Substitutions in a minibinder against an Erythrobacteraceae response regulator

The target was a response regulator from Erythrobacteraceae, possibly just one domain of it. Its site combined helices, strands and loops, with both hydrophobic and polar side chains.

Target sequence: MHVTHILIVDDDEIIAEMASQILMDAGHASGWVPDGKRALELLNWRRPDLLLLDQDMPGLTGAQVLRSLRSSAENYDLPVIMFTGISGIEDENAAFHNGA

The starting binder, a helical design of 90 residues: MKKKKEEKKKENKKKKEILLELIKLLMELFSKYDPRALKILKHMLKSMEKRLNELEEDSEDEEEKSKFLDSMYTLLQKIMKAAMVIIEEQ

The predicted pose of the binder on its target:
Amino acid sequence: MHVTHILIVDDDEIIAEMASQILMDAGHASGWVPDGKRALELLNWRRPDLLLLDQDMPGLTGAQVLRSLRSSAENYDLPVIMFTGISGIEDENAAFHNGA
Amino acid sequence: MKKKKEEKKKENKKKKEILLELIKLLMELFSKYDPRALKILKHMLKSMEKRLNELEEDSEDEEEKSKFLDSMYTLLQKIMKAAMVIIEEQ
């Protein structure tokens, strides 16, 4: 297992906290932030191994966050799982990107 | 008043049973595929199963239990949708 640190980006604080606890119970280091701006700010200081990214957030959507990451020289290859209840599969299907 | 609590307890027991059955089905589905992204989702499913099995049946706070189970269901739905996307792109 190479994935040791996972960041969750979800404005539903109850779900984000539960997901973080579930991942920590499974042996991963995990935390969460409630919006895309905070996510992008955190990534300037520490890069997680995987991002679980919700689409429906106030401010920056998940798709907008993903686009910003893929344009970054430092984070363009960060693995992202889109982790949302209403993500259009055909619209912005952001599969797990292998960071190899 | 007792009757209301007993109805909630039955409802919570049913929610837990449904969640455990769904988790089992998803883990079986995941066993047929092995992309790296599914490994993280599978770890989440195993941890969720463990937490559900550790849930105290005789807990006094059925409302808190109900909220926990509803949150687990929401999380499971997110996992299922993410997994379906990953699998369909194989």
């Amino acid at each position: 297992m190479h994935v040791t640190h996972i960041l969750i980006v979800d404005d539903d604080e109850i779900i984000a906290e539960m997901a973080s606890q579930i991942l920590m119970d499974a042996g991963h280091a995990s935390g969460w932030v409630p919006d895309g701006k905070r996510a992008l700010e955190l990534l300037n200081w520490r890069r997680p191994d995987l991002l679980l990214l919700d689409q429906d957030m106030p401010g920056l959507t998940g798709a907008q966050v993903l686009r910003s990451l893929r344009s970054s020289a430092e984070n363009y290859d960060l693995p992202v799982i889109m982790f949302t209840g209403i993500s259009g599969i055909e619209d912005e299907n952001a599969a797990f990107h292998n960071g190899a | 008043m007792k009757k209301k609590k007993e109805e909630k307890k039955k409802e919570n027991k049913k929610k837990k049973e449904i969640l455990l059955e769904l988790i089992k089905l998803l883990m079986e589905l995941f066993s047929k595929y092995d992309p790296r992204a599914l490994k993280i989702l599978k770890h989440m499913l195993k941890s969720m199963e463990k937490r559900l099995n550790e849930l105290e049946e005789d807990s006094e706070d059925e409302e808190e239990k109900s909220k926990f189970l509803d949150s687990m269901y929401t999380l499971l739905q997110k996992i299922m949708k993410a997994a379906m996307v990953i699998i369909e792109e194989q």

All structures and binding outcomes here came from computation, and none was measured. Each round made substitutions in the parent sequence, meaning the best binder so far, and was compared with it.

In round 1, Ala37→Met was likely neutral for binding relative to the parent sequence. Ala37, in the binder's second helix, had only grazed the target's Ile81, whereas methionine reached Leu50, Pro79 and Ile81. Binder Ile40 meanwhile lost touch with target Val3. The added hydrophobic contact brought no clear gain, and the substitution was dropped.

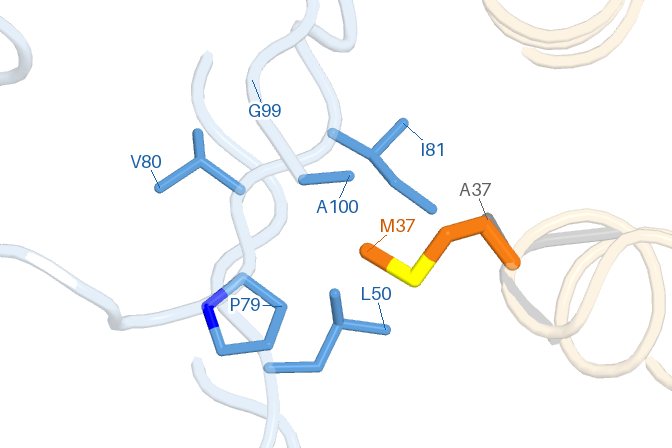
Ala37→Met near Leu50, Pro79 and Ile81, with the old binder laid onto the new pose, the old side chain gray, the new one orange and target residues blue. Throughout, dashed lines are the polar contacts of just the one model drawn; a bond that most other predictions lack is treated as absent in the text.

On the prediction for round 2, Ile40→Tyr/Glu88→Trp would make binding much weaker. Ile40, also in the second helix, had rested against the target's Val3, Ile6 and Leu50, while Glu88 in the third helix had no lasting contact. The variant could not be placed reliably and was discarded. A bulky tyrosine may have crowded that aliphatic patch, though the tryptophan could have contributed.

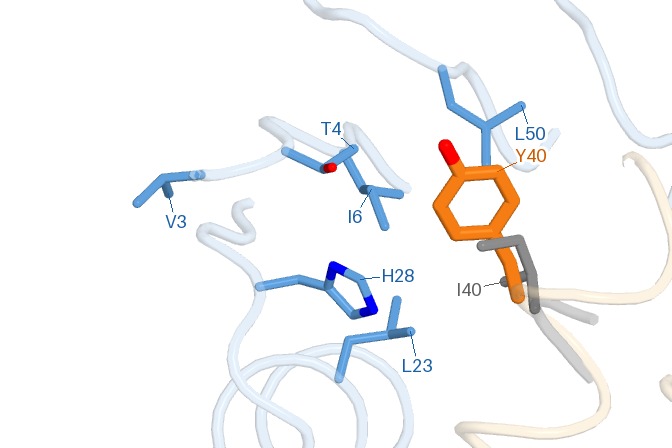
Ile40→Tyr with target residues including Val3, Ile6 and Leu50.

Round 3 tried Ile40→Ala/Met44→Lys/Ser47→His, and the bottom line was far poorer predicted binding. Binder Met44 had lain among the target's Ala19, Ile22, Leu23 and Leu52, and Ser47 had hydrogen-bonded to the backbone of target Ile22. No dependable pose emerged. Shrinking Ile40, burying a charge and enlarging the serine were all plausible causes, and none was kept.

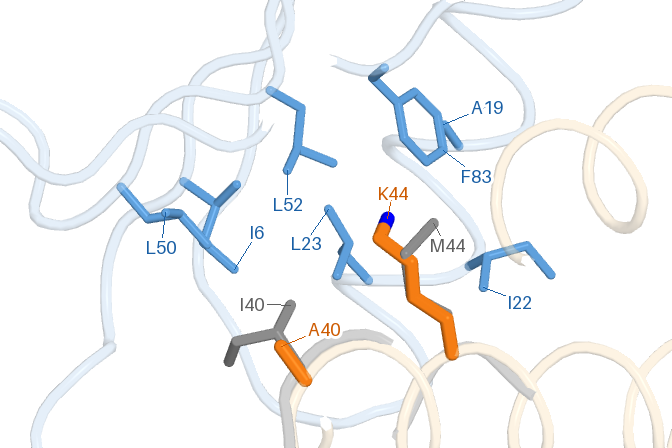
Met44→Lys and Ile40→Ala laid onto the earlier design's pose, near target Ile6, Ile22, Leu23, Leu50 and Leu52.

Round 4 examined Leu75→Glu/Ala82→Glu, which greatly diminished predicted binding. In the binder's third helix, Leu75 had covered the target's Met18, Ala19 and Phe83, and Ala82 had brushed Ile81, Met82 and Phe83. The rejected variant had no trustworthy placement. Carboxylates are costly to strip of water, so either probably suited this greasy surface badly.

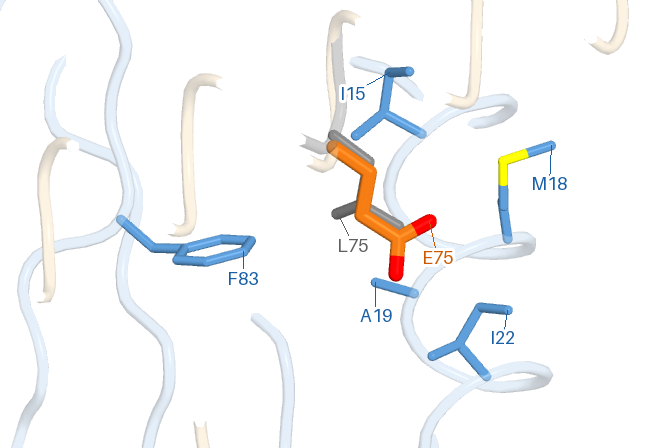
Leu75→Glu laid onto the earlier design's pose, near target Met18, Ala19 and Phe83.

With His43→Tyr/Ser47→Val/Ile79→Thr in round 5, contact with the target was expected to weaken sharply. Binder His43 and Ser47 had hydrogen-bonded to the target's His28 and Ile22 backbone, respectively, and binder Ile79 had leaned on Phe83. Valine has no hydroxyl to offer, tyrosine moves the polar group outward and threonine is less hydrophobic than isoleucine. With no credible pose, the blame could not be divided, and the parent sequence stayed.

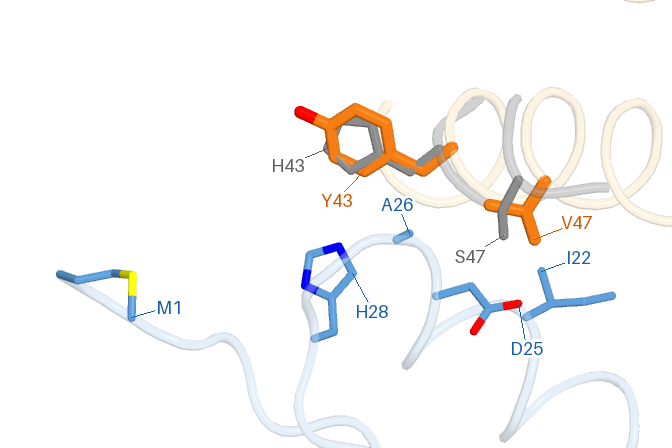
Ser47→Val and His43→Tyr near target Ile22, Ala26 and His28.

Lys81→Asn, in round 6, was likely beneficial for binding. The third-helix lysine had only skimmed the target's Thr84, Gly85 and Ile86 loop, but asparagine hydrogen-bonded to the Thr84 backbone. Binder Lys78 also came against Thr84, while Ile40 lost Val3. A short amide presumably met the loop backbone more readily than a long, mobile lysine. This variant became the parent sequence.

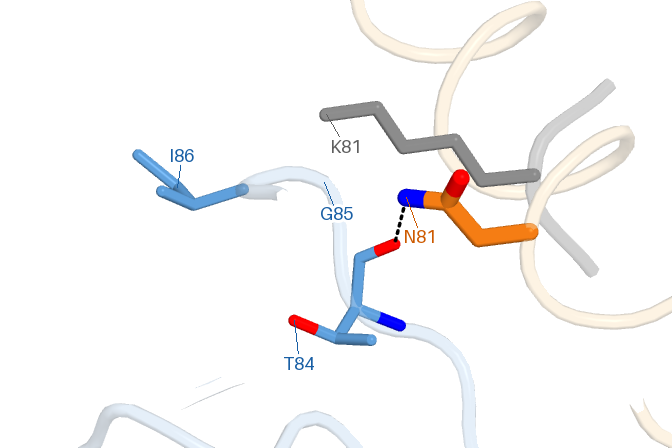
Lys81→Asn beside target Thr84, Gly85 and Ile86.

By the prediction for round 7, Glu57→Ala would leave binding about the same. This binder loop position made no persistent contact as either residue, which probably explained why losing its charge mattered so little. Glu57 was retained.

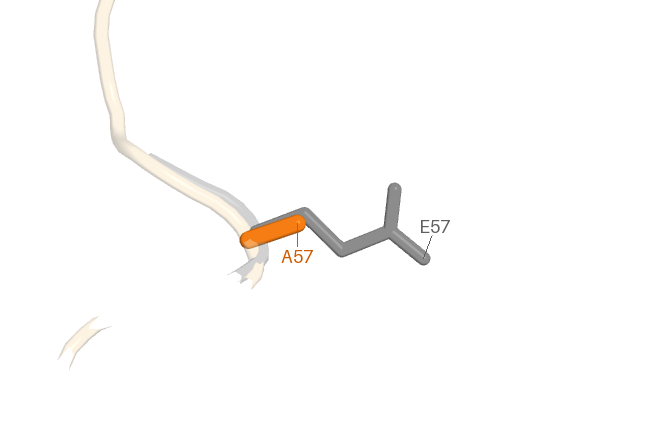
Glu57→Ala, with no target residue close enough to draw.

For round 8, Lys14→Arg/Arg36→Phe/Arg51→Lys, the verdict was improved predicted binding. Binder Arg36 had not engaged the target, but phenylalanine settled against Leu50. Lys51 preserved the arginine's contact with target Ile22 and its salt bridge to Asp25, and position 14, in the first helix, stayed unengaged.

Binder Ala37 also gained target Ile81, and Leu41 gained Ile81 and Phe83. In exchange, binder Leu75 left Phe83, and Lys78 lost both Thr84 and its hydrogen bond to the Phe83 backbone. Extra hydrophobic cover from Phe36 was a reasonable explanation, but it was never tested alone. All three substitutions were carried forward.

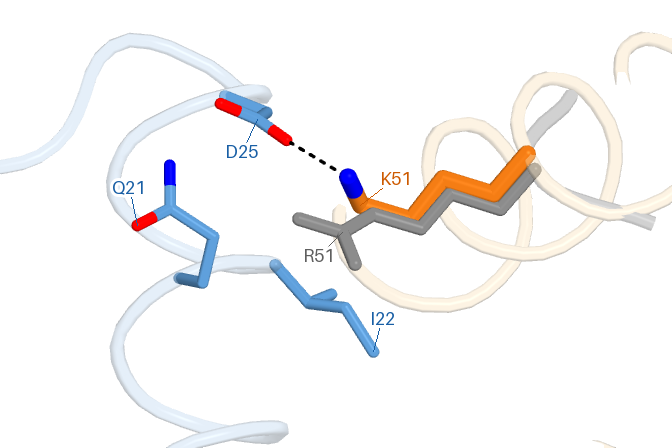
Arg51→Lys with target Gln21, Ile22 and Asp25.

Round 9 looked at Lys78→Asn/Val85→His, and predicted binding was diminished. Binder Lys78 had formed salt bridges with the target's Asp10 and Asp54 while lying along Ile15 and Phe83. Asparagine kept Phe83 and hydrogen-bonded to the Gly85 backbone, but gave up the aspartates and Ile15. Binder position 85 made no regular contact either way, so the lost charge pairing seemed the likelier cause. Neither substitution was kept.

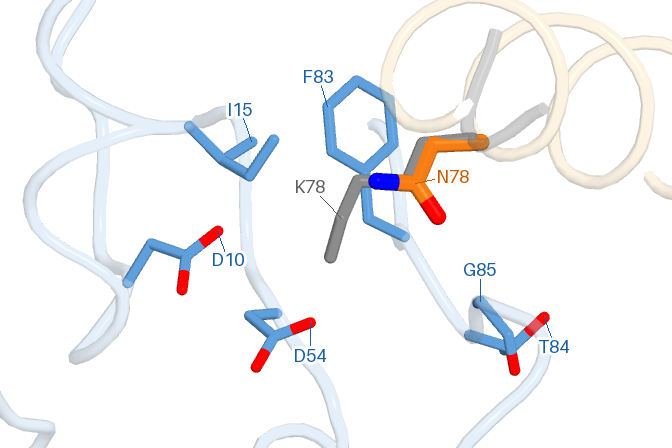
Lys78→Asn with target residues including Asp10, Asp54, Phe83 and Gly85.

When Ser71→Phe/Thr74→Asn/Asn81→His was applied in round 10, the modelled interaction weakened severely. Binder Ser71 had sat against target Met18, Thr74 against Ile15, and Asn81 had hydrogen-bonded to the backbone of Thr84 and Gly85. The variant found no convincing pose and was set aside. Crowding by phenylalanine, loss of the threonine methyl or disrupted loop bonds could each have been responsible.

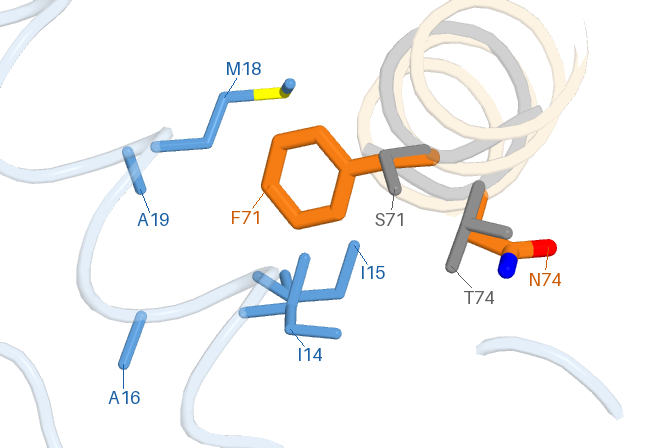
Ser71→Phe and Thr74→Asn laid onto the earlier design's pose, near target Ile14, Ile15 and Met18.

In round 11, Ile40→Tyr/Ala82→Ile/Val85→Arg was likely very detrimental relative to the parent sequence, which remained in place. Binder Ile40 had contacted the target's Ile6 and Leu50, Ala82 had touched Phe83, and Val85 had no stable partner. The complex could not be modelled with confidence. Both contacting residues had grown, suggesting crowding, but tyrosine again came with other substitutions.

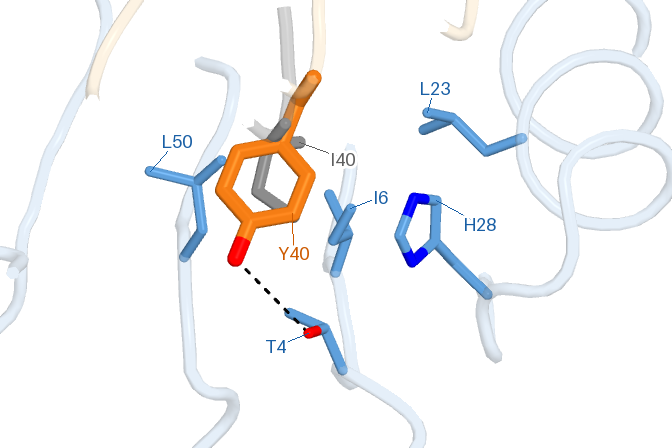
Ile40→Tyr with target residues including Thr4, Ile6 and Leu50.

Round 12 predicted that Lys5→Glu would make binding essentially no different. Neither residue at this first-helix position held on to the target, so the charge reversal apparently went unfelt. It was not adopted.

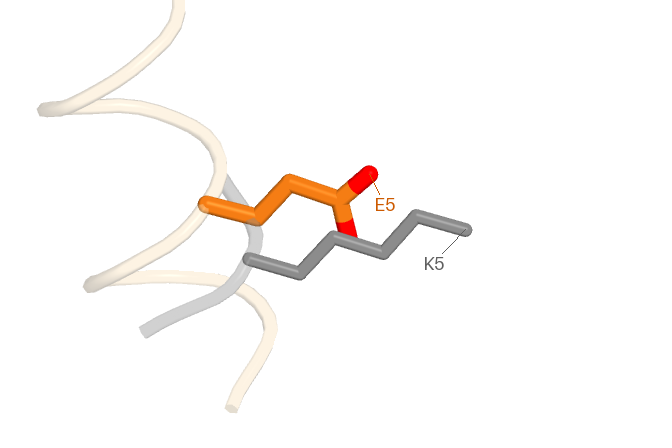
Lys5→Glu, with no target residue near enough to show.

The upshot of Ser71→Asn in round 13 was predicted binding largely unaffected. Asparagine kept the serine's contact with target Met18 and added Ile15. A slightly larger polar residue seemed to fit without offering those hydrophobic neighbors much, so Ser71 stayed.

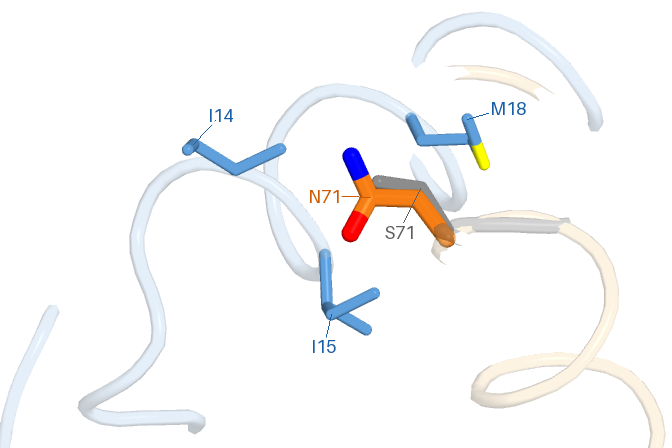
Ser71→Asn near target Ile14, Ile15 and Met18, with the old binder laid onto the new pose.

Round 14 examined Ile40→Leu, which cut predicted binding heavily. Isoleucine had touched the target's Ile6 and Leu50, whereas leucine touched Ile6 and His28. Binder His43 lost its hydrogen bond to His28, and Leu41 lost Ile81 and Phe83. Binder Leu75 and Lys78 recovered the contacts lost in round 8, evidently without compensating.

Leucine and isoleucine have the same composition and differ in where they branch, so shape appeared to matter here as well as hydrophobicity. That reading also fitted the earlier tyrosine and alanine variants. Ile40 was retained.

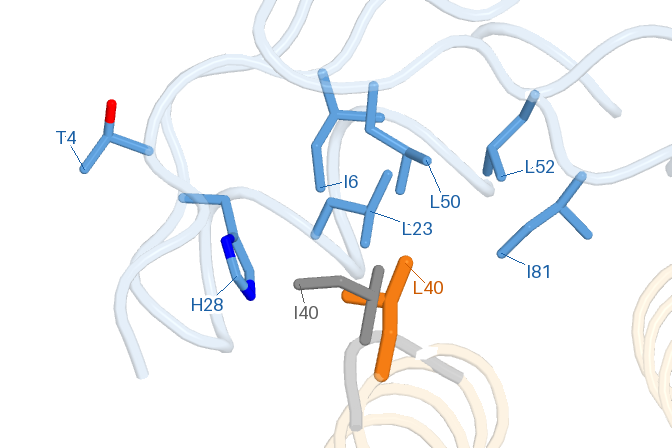
Ile40→Leu with target residues including Ile6, His28 and Leu50.

With Ala37→Gln/Leu75→Ile in round 15, contact with the target was expected to strengthen. Gln37 touched target Ile81, as alanine had. Ile75 kept the leucine's contacts with target Met18 and Ala19 and added Ile15 and Ile22. Binder Met44 traded Ala19 for Phe83, Ser47 reached Ala26 and Lys51 lay against Asp25, while Leu41 lost Phe83 and Met72 lost Ile22. Isoleucine's branching may have fitted the target helix better, though the glutamine could have shared the credit. Both entered the parent sequence.

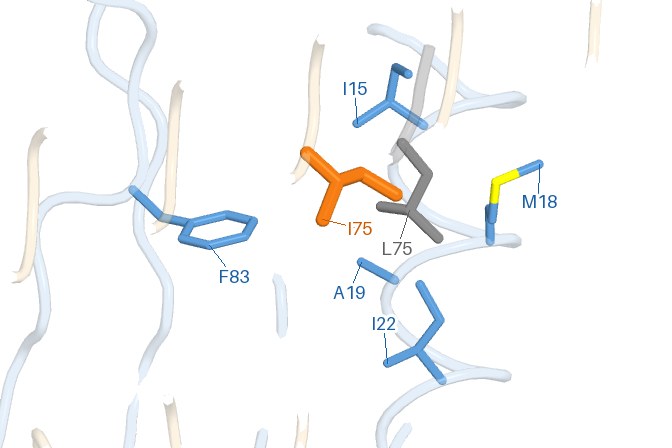
Leu75→Ile with target Ile15, Met18, Ala19, Ile22 and Phe83.

Met80→Arg, in round 16, was likely neutral for binding. The third-helix methionine had scarcely reached target Ile86, and arginine formed a salt bridge with Glu92. However, binder Gln77 lost a hydrogen bond to target Asn93. One polar interaction may simply have replaced another, and Met80 stayed.

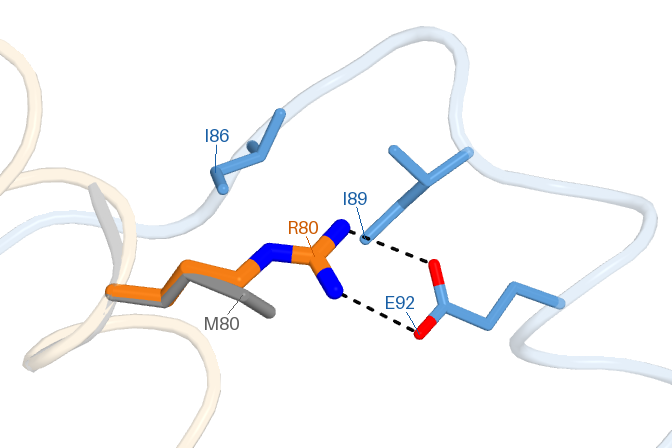
Met80→Arg near target Ile86, Ile89 and Glu92.

Round 17 repeated Ser71→Asn in the newer parent sequence, and on this prediction binding would be about the same. Asparagine again added target Ile15 to Met18. Binder Met72 also regained Ile22, and Tyr73 hydrogen-bonded to the target's Glu92 backbone. The contacts did not explain the lack of gain, and serine was kept.

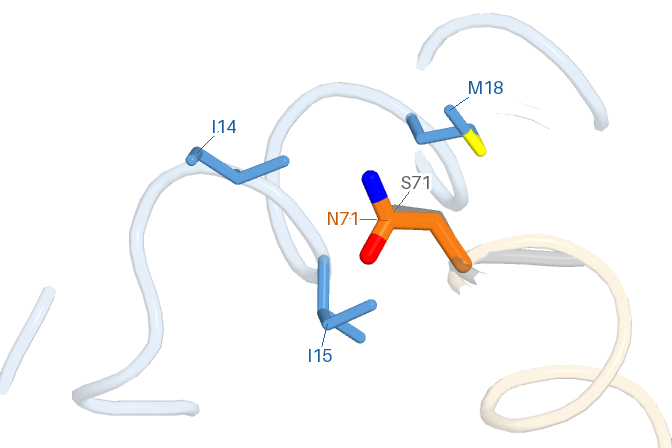
Ser71→Asn beside target Ile14, Ile15 and Met18.

Round 18 combined Glu7→Arg/Met80→Arg/Val85→Glu, and the bottom line was little change in predicted binding. Binder position 7 remained unengaged, Arg80 again paired with target Glu92, and Glu85 just grazed target Met82. Charges at the edge of the interface probably gained little over staying in water. None was carried forward.

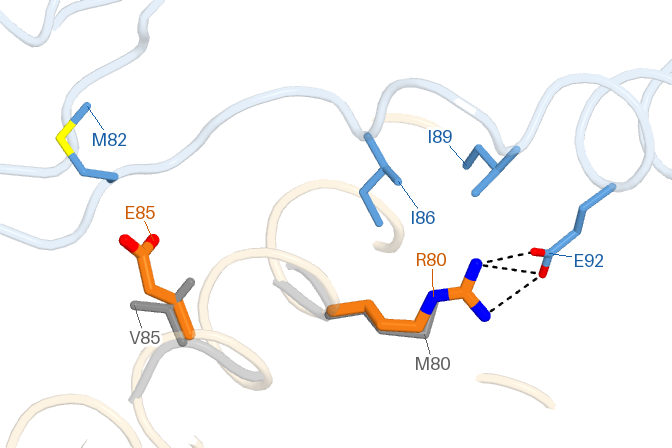
Met80→Arg and Val85→Glu with target Met82, Ile86, Ile89 and Glu92.

The best design overall came from round 15 and carried Lys14→Arg/Arg36→Phe/Ala37→Gln/Arg51→Lys/Leu75→Ile/Lys81→Asn. It was predicted to bind far better than the starting binder, with a confidently modelled interface.

Final sequence: MKKKKEEKKKENKRKKEILLELIKLLMELFSKYDPFQLKILKHMLKSMEKKLNELEEDSEDEEEKSKFLDSMYTILQKIMNAAMVIIEEQ

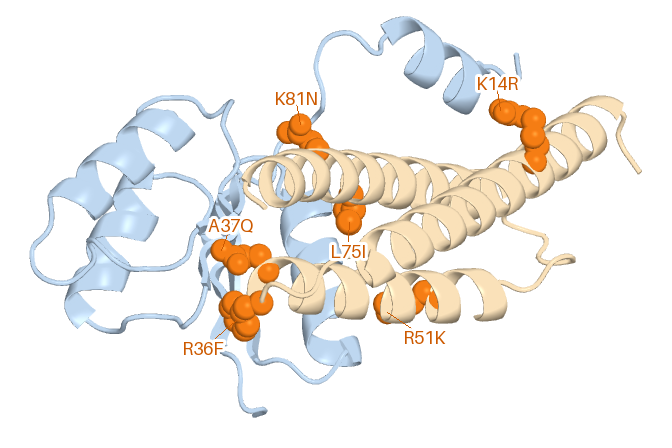
The whole final complex, with the target pale blue, the binder pale orange and side chains that differ from the start as orange spheres.

Taken together, the predictions favored a closely fitted hydrophobic center. Binder Ile40 against the target's Ile6 and Leu50 was the clearest requirement, since even leucine fared badly. Support for the rest came from combined substitutions: Met44 against the target's Ile22, Leu23, Leu52 and Phe83, Ile75 across Ile15, Met18, Ala19 and Ile22, Ile79 on Phe83, and Phe36 on Leu50.

Around that center, the predictions favored a short amide at binder position 81 for the target's Thr84 backbone and, less directly, lysine at 78 for Asp10 and Asp54. The best design also kept binder His43 bonded to target His28, Ser47 to the Ile22 backbone, and a positive residue at 51 facing Asp25. Its Lys15, Ile18, Leu19 and Tyr73 gathered around target Phe96, but those positions were never varied.

The predictions argued against reshaping binder position 40, and against combinations that put charge at 44, 75 or 82, added bulk at 47 or 82, or placed a large ring at 71. Substitutions at 5, 57 and 80 made little predicted difference, and a new contact or salt bridge did not by itself mean a better design.